Mutations in a minibinder against a Desulfoluna redox protein

The target was a C_GCAxxG_C_C family probable redox protein from Desulfoluna, possibly a single domain of it.

Target sequence: MEHLTTGTETIKGENMTTTTRVTVAMDLLQAGYSCSEALVLAYADDLQLDSSLALKLASGFAGGMGDRYGTCGVMTAACLVIGLVAGPDEISNPASRNRVRGLVAAFREGFAADHGALACGDLNGGFDPASQEGKVAIRAGGRVQRLVARAVQRLDALLDRP

Starting binder sequence: SEEERRRRVEELLSALREKRRRLREARAGSSPESARAAAEALEELSELVLDALDFPDEDQDYILPEIF

Predicted structure:
């Protein structure tokens, strides 16, 4: 079985299945990581991305970009994952840039179809992500878990991962 | 029926709670045996998570928060 070699390499034998990746992401959410952090971290080992770097990159998207009802951190973290898998290694790579944009558009369409919205405020059940009470309610309600689980399923299907 | 679906959900939750408990116990250890037990428990839990993902969305909202 040949490994795939593009601008981003995946080392054979280190790929998680979709189900295991969902489980890892759920474990990370339970440990207190945000939705954006859990999603990127769930891919970090497969992508040979340092976990500290993954955490730093994902952290700014938490709570709809700083608890302000912006674009869902799952959506933005999925963009990071797509870029890590299919993104350009060089500045002048229009084919890779066009592929990434197409993959993001397809993921965004599926995300909207699954959940009916793109913004954190529309997806969190009406709770305030900037308040402590709201953060507790959002995490207790299962919506974050489903958002992350569905995103992993869509990303893996979209990126031809097992 | 709705009653049958609810029974299936409760059976899944019972299994998930058992596997979650085993994972937590294995992680409390620091030996190679504990690490192997944690990996096995995570794999078993992952199989049950796959089952949960096949339920309708409202059931998933009920099940997924309980996995860990």
């Amino acid at each position: 079985m040949e490994h795939l070699t593009t601008g981003t390499e995946t080392i054979k034998g280190e790929n998680m299945t979709t189900t295991t990746r969902v489980t890892v992401a759920m474990d990370l959410l339970q440990a207190g990581y945000s939705c954006s952090e859990a999603l990127v971290l769930a891919y970090a080992d497969d992508l040979q991305l340092d976990s500290s770097l993954a955490l730093k990159l994902a952290s700014g998207f938490a709570g709809g970009m700083g608890d302000r009802y912006g674009t869902c951190g799952v959506m933005t973290a999925a963009c990071l994952v797509i870029g890590l898998v299919a993104g350009p290694d060089e500045i002048s790579n229009p084919a890779s840039r066009n592929r990434v944009r197409g993959l993001v558009a397809a993921f965004r369409e599926g995300f909207a179809a699954d959940h009916g919205a793109l913004a954190c405020g529309d997806l969190n059940g009406g709770f305030d992500p900037a308040s402590q009470e709201g953060k507790v309610a959002i995490r207790a309600g299962g919506r974050v878990q489903r958002l992350v689980a569905r995103a992993v399923q869509r990303l893996d299907a979209l990126l031809d991962r097992p | 029926s709705e009653e049958e679906r609810r029974r299936r959900v409760e059976e899944l939750l019972s299994a998930l709670r058992e596997k979650r408990r085993r994972l937590r116990e294995a992680r409390a250890g620091s030996s190679p045996e504990s690490a192997r037990a944690a990996a096995e428990a995570l794999e078993e839990l992952s199989e049950l998570v796959l089952d949960a993902l096949d339920f309708p969305d409202e059931d998933q909202d009920y099940i997924l928060p309980e996995i860990f």

All structures and changes in binding described here were computational predictions, and none was checked by experiment.

Variant 1. Leu23Tyr, Pro65Gly and Phe68Gln were together predicted to be advantageous. The binder's terminal Phe68 had lain against target Thr23, Met26, Asp27 and Gln30. Gln68 kept the Gln30 contact and hydrogen-bonded to target Gln145 and the backbone of Arg139, Ala140 and Gly141, suggesting that an amide suited this polar site. Gly65 only brushed the target where proline had packed on Gly142, while Tyr23 grazed target Asp27. This variant became the running best.

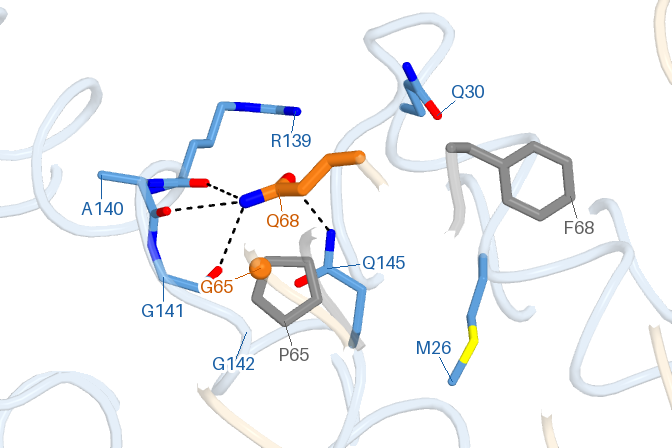
Phe68Gln and Pro65Gly near target Gln30, Arg139 to Gly142 and Gln145, with old side chains gray, new ones orange and target residues blue. In every panel, a dashed line is a polar contact in that particular model; the discussion ignores those that don't recur across predictions.

Variant 2. With Ala39Asn and Asp61Asn, predicted affinity fell sharply. Asp61, in binder helix 3, had formed a salt bridge with target Arg146 and a backbone hydrogen bond with Gly142. Neutral Asn61 lost both, offering Arg146 only a hydrogen bond. Losing the charge was a likely cause, although Asn39 also made a new contact with target Ile11. Neither mutation was kept.

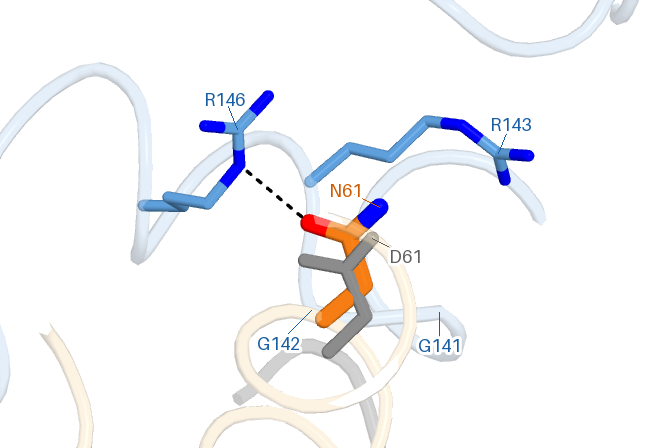
Asp61Asn beside target Gly142, Arg143 and Arg146.

Variant 3. Ser34Ala and Leu64Phe raised predicted affinity and were carried forward. In helix 3, Phe64 retained the leucine's contacts with target Met26, Gln145 and Arg146 and added Gly142, plausibly because the ring covered more surface. Position 34 made no lasting contact either way, but alanine may have stabilized helix 2.

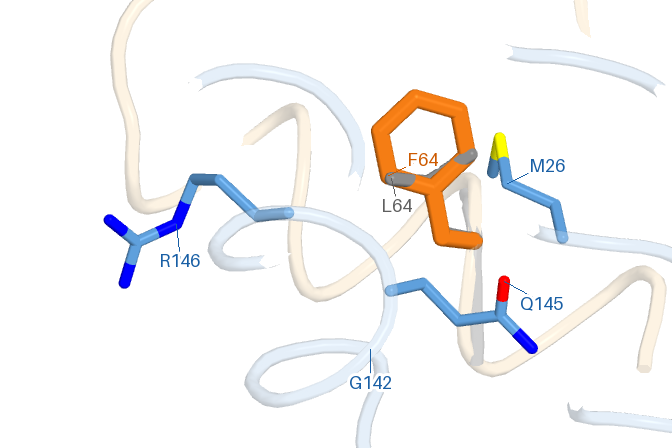
Leu64Phe among target Met26, Gly142, Gln145 and Arg146.

Variant 4. Arg20Ile, Ala35Leu and Val49Arg were predicted to be severely damaging and were discarded. No reliable binding arrangement emerged. Binder Arg20 had hydrogen-bonded to target Gln30, which isoleucine's side chain could not do. Ala35 had lightly touched target Leu4 and Thr10, and Val49 had skimmed Val22, Thr23 and Met26, a largely nonpolar patch that may have disfavored a long, charged side chain.

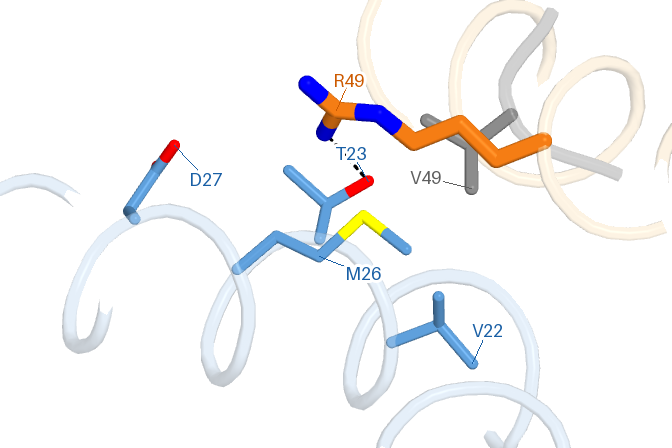
Val49Arg near target Val22, Thr23, Met26 and Asp27.

Variant 5. Gly29Leu and Val49Leu lowered predicted affinity greatly and were dropped. Leu49, in helix 2, packed more fully than valine on target Val22 and Thr23, although binder Leu42 lost target Val24. The contacts did not readily explain the decline. Position 29 stayed clear of the target, but its loop may have needed glycine's flexibility.

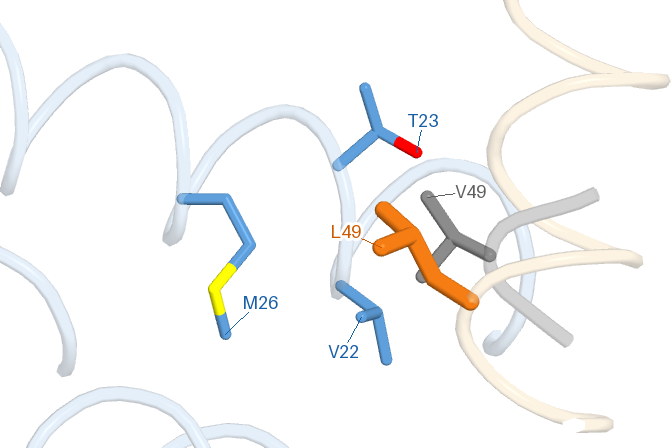
Val49Leu facing target Val22, Thr23 and Met26.

Variant 6. Val49Met and Leu53Tyr, both in helix 2, caused a large fall in predicted affinity. Met49 rested on target Met26, and Tyr53 met target Ala149 as leucine had. Elsewhere, binder Ser46 lost target Thr20 and Gln68 lost its bond to the Arg139 backbone, so the extra bulk may have shifted the binder. The running best was unchanged.

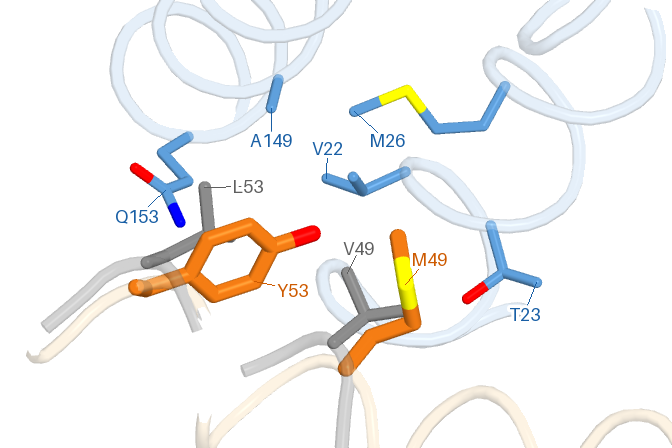
Val49Met and Leu53Tyr near target Val22, Thr23, Met26, Ala149 and Gln153.

Variant 7. Leu50Glu alone was predicted to be advantageous and joined the running best. This helix 2 leucine had only grazed target Thr19 and Gln153, and glutamate grazed just Thr19. No new contact accounted for the gain, though a charged residue may have better suited this polar edge of the interface.

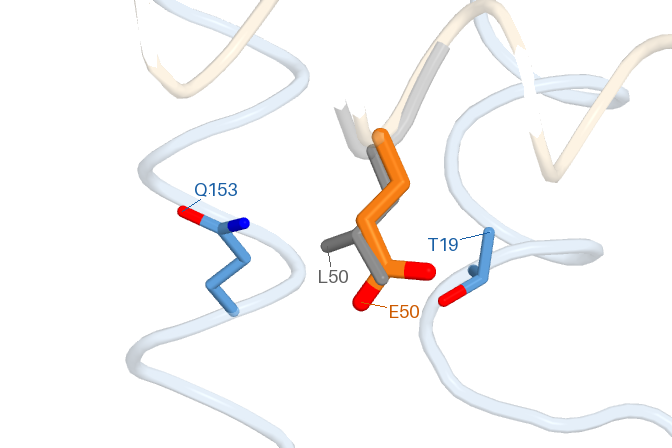
Leu50Glu beside target Thr19 and Gln153.

Variant 8. For Ala35Arg and Leu45Ala, predicted affinity dropped steeply, and the complex could not be modelled with confidence. Binder Ala35 had made no persistent contact, whereas Leu45 had packed on target Thr23. Shortening the leucine may have removed support for helix 2 against the target. Both mutations were rejected.

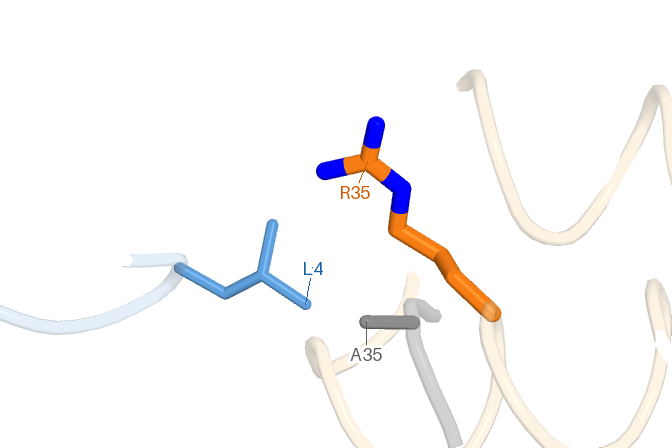
Ala35Arg near target Leu4, with the variant overlaid on the earlier design's pose.

Variant 9. Arg20Tyr, Phe64Arg and Gln68Phe were predicted to be highly damaging and were not adopted. The binder's placement became uncertain. Arg20 had only skimmed target Met26, Asp27 and Gln30, so the other mutations seemed likelier causes. Phe64Arg put a positive charge where the ring had lain against target Arg146, and Gln68Phe removed an amide from a site of hydrogen bonds with target Arg139 and Gln145.

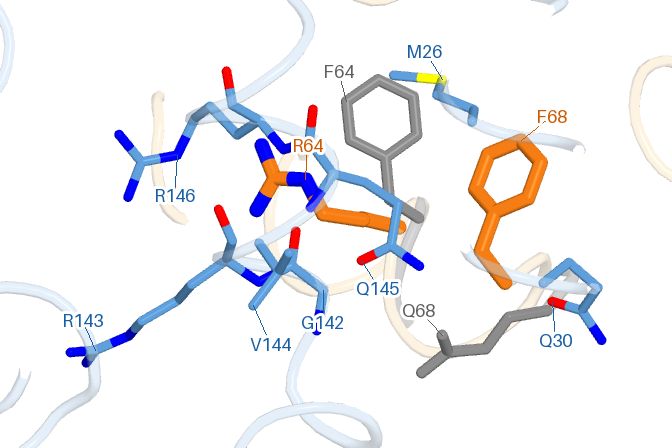
Phe64Arg and Gln68Phe near target Met26, Gln30 and Gly142 to Arg146, overlaid on the earlier design's pose.

Variant 10. Arg20Ile, Ser46Asn and Leu53Phe sharply reduced predicted affinity, leaving no dependable model of the complex. Ser46, in helix 2, had fitted against target Thr19 and Thr20 and hydrogen-bonded to Thr23, while Leu53 had rested on target Ala149. Larger residues may have crowded either site, though the effect of replacing Arg20 could not be separated. None was retained.

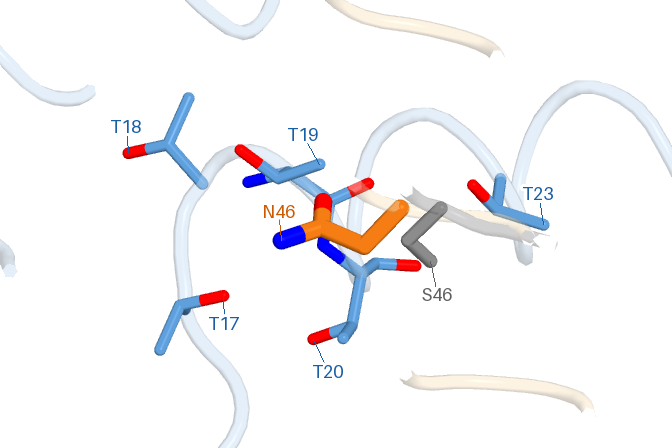
Ser46Asn near target Thr19, Thr20 and Thr23, overlaid on the earlier design's pose.

Variant 11. Arg24Lys, Glu50Lys and Phe64Ile were set aside after a large loss of predicted affinity. No convincing pose was found. Binder Arg24 had formed a salt bridge with target Asp27, which lysine might not have reproduced. The other mutations reversed the charge near target Thr19 and replaced the ring against target Met26 and Arg146 with a smaller, branched group. Any of these could have contributed.

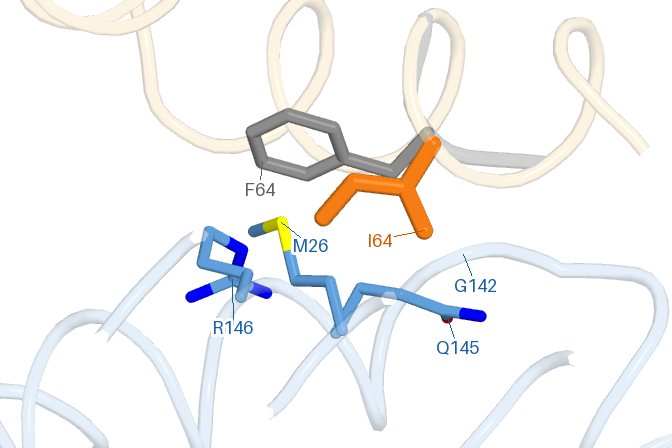
Phe64Ile among target Met26, Gly142, Gln145 and Arg146, overlaid on the earlier design's pose.

Variant 12. Leu16Ile and Ala35Arg were predicted to be strongly damaging and were not kept. Neither position, in helices 1 and 2 respectively, held a stable target contact before or after, so the contacts left the result unexplained. Ala35Arg had also appeared in variant 8, which cautioned against blaming that outcome solely on Leu45Ala.

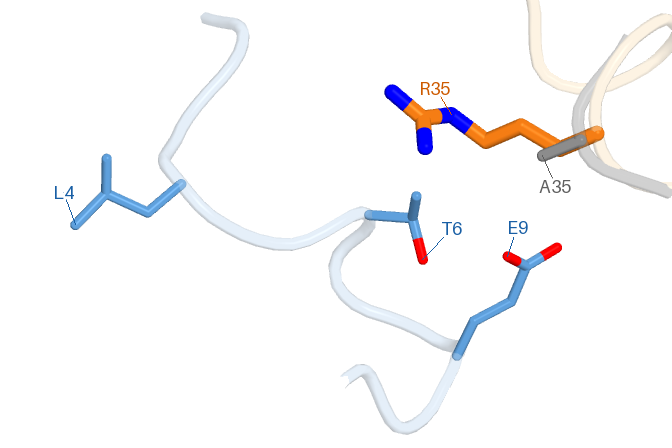
Ala35Arg near target Leu4, Thr6 and Glu9.

Variant 13. With Ala39Ile and Ser46Asp, predicted affinity fell heavily and the binding mode was unresolved. Binder Ala39 had lacked a lasting contact, while Ser46 had sat against target Thr19, Thr20 and Thr23. Like asparagine earlier, aspartate may have been too large there, although neither was tried alone. The running best stood.

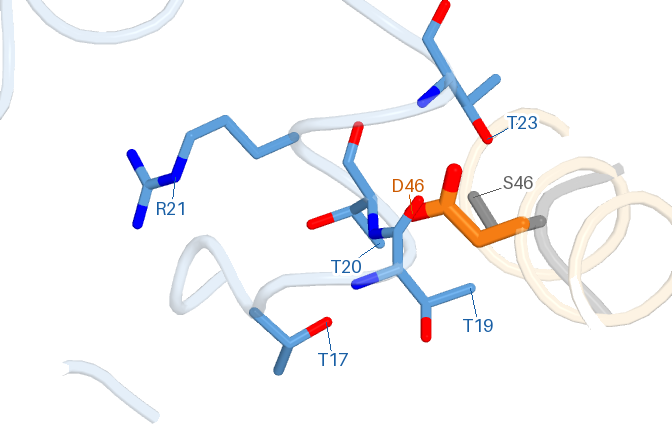
Ser46Asp near target Thr19, Thr20 and Thr23, overlaid on the earlier design's pose.

Variant 14. Tyr23Arg and Leu45Tyr increased predicted affinity and gave a new running best. In helix 1, Tyr23 had packed on target Asp27, whereas Arg23 formed salt bridges with both Asp27 and Glu9. Binder Arg27, Ala38 and Leu42 also gathered around Glu9, while Arg24 and Arg27 gave up their bridges to Asp27. Tyr45 kept the contact with target Thr23. Engaging the Glu9 loop probably helped, though neither mutation was isolated.

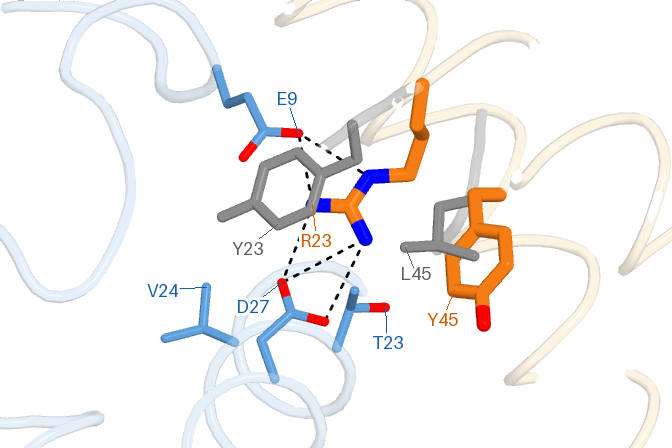
Tyr23Arg and Leu45Tyr near target Glu9, Thr23, Val24 and Asp27.

Variant 15. Arg27Tyr and Leu42Arg were predicted to be very damaging and were discarded. Binder Arg27 had formed a salt bridge with target Glu9, but tyrosine merely brushed target Glu2. Leu42 had packed on target Glu9, Thr20 and Thr23, whereas arginine only grazed the threonines. Binder Arg23 also lost its Glu9 bridge, suggesting that the whole cluster had loosened.

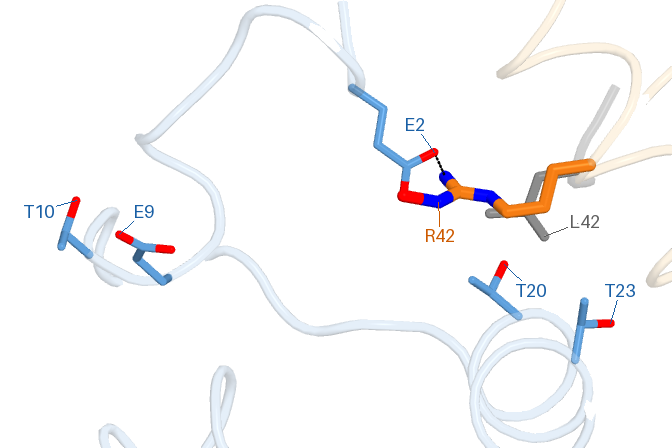
Leu42Arg near target Glu9, Thr20 and Thr23.

Variant 16. Leu42His by itself brought a large drop in predicted affinity and was rejected. Histidine still packed on target Thr20 and Thr23 but lost Glu9, and binder Arg23, Arg27 and Ala38 also lost contacts with Glu9. As with Arg42, a more polar, differently shaped side chain apparently could not hold this cluster together.

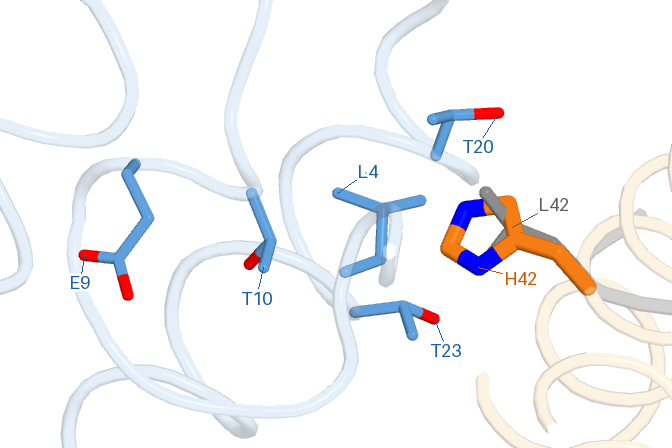
Leu42His near target Glu9, Thr20 and Thr23.

Variant 14 was the best overall, with a confidently modelled interface and predicted binding far better than at the start. It carried Leu23Arg, Ser34Ala, Leu45Tyr, Leu50Glu, Leu64Phe, Pro65Gly and Phe68Gln.

Final binder sequence: SEEERRRRVEELLSALREKRRRRREARAGSSPEAARAAAEALEEYSELVEDALDFPDEDQDYIFGEIQ

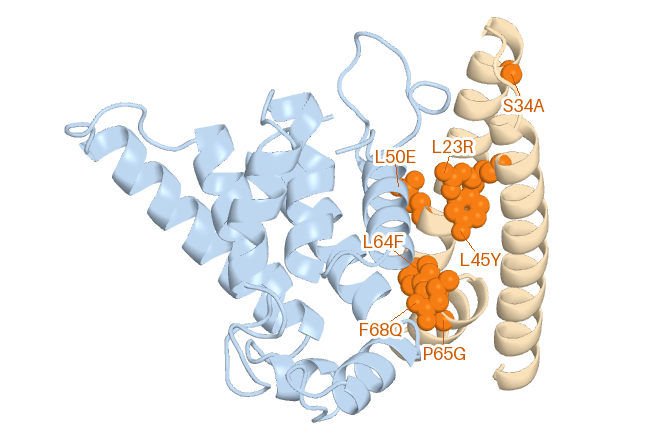
The final complex, with the target pale blue, the binder pale orange and side chains differing from the start as orange spheres.

The predictions favored a binder that engaged three parts of this target. The acidic Glu9 and Asp27 called for positive charge, supplied by binder Arg23 and Arg27, with Leu42 packed alongside. The target helix bearing Thr19, Thr23 and Met26 suited a small hydroxyl at binder position 46, a bulky residue at 45, valine at 49 and glutamate at 50, which hydrogen-bonded to Thr19 in the final model. The target stretch from Arg139 to Ala149 suited aspartates at binder positions 57 and 61 against Arg146, an aromatic ring at 64, leucine at 53 and a glutamine at 68 to bond with the loop backbone.

The predictions most directly disfavored histidine in place of Leu42. They also argued against enlarging binder positions 35, 39, 46, 49 or 53, neutralizing Asp61, or replacing Arg27 or Phe64, although those mutations were only tried in combination.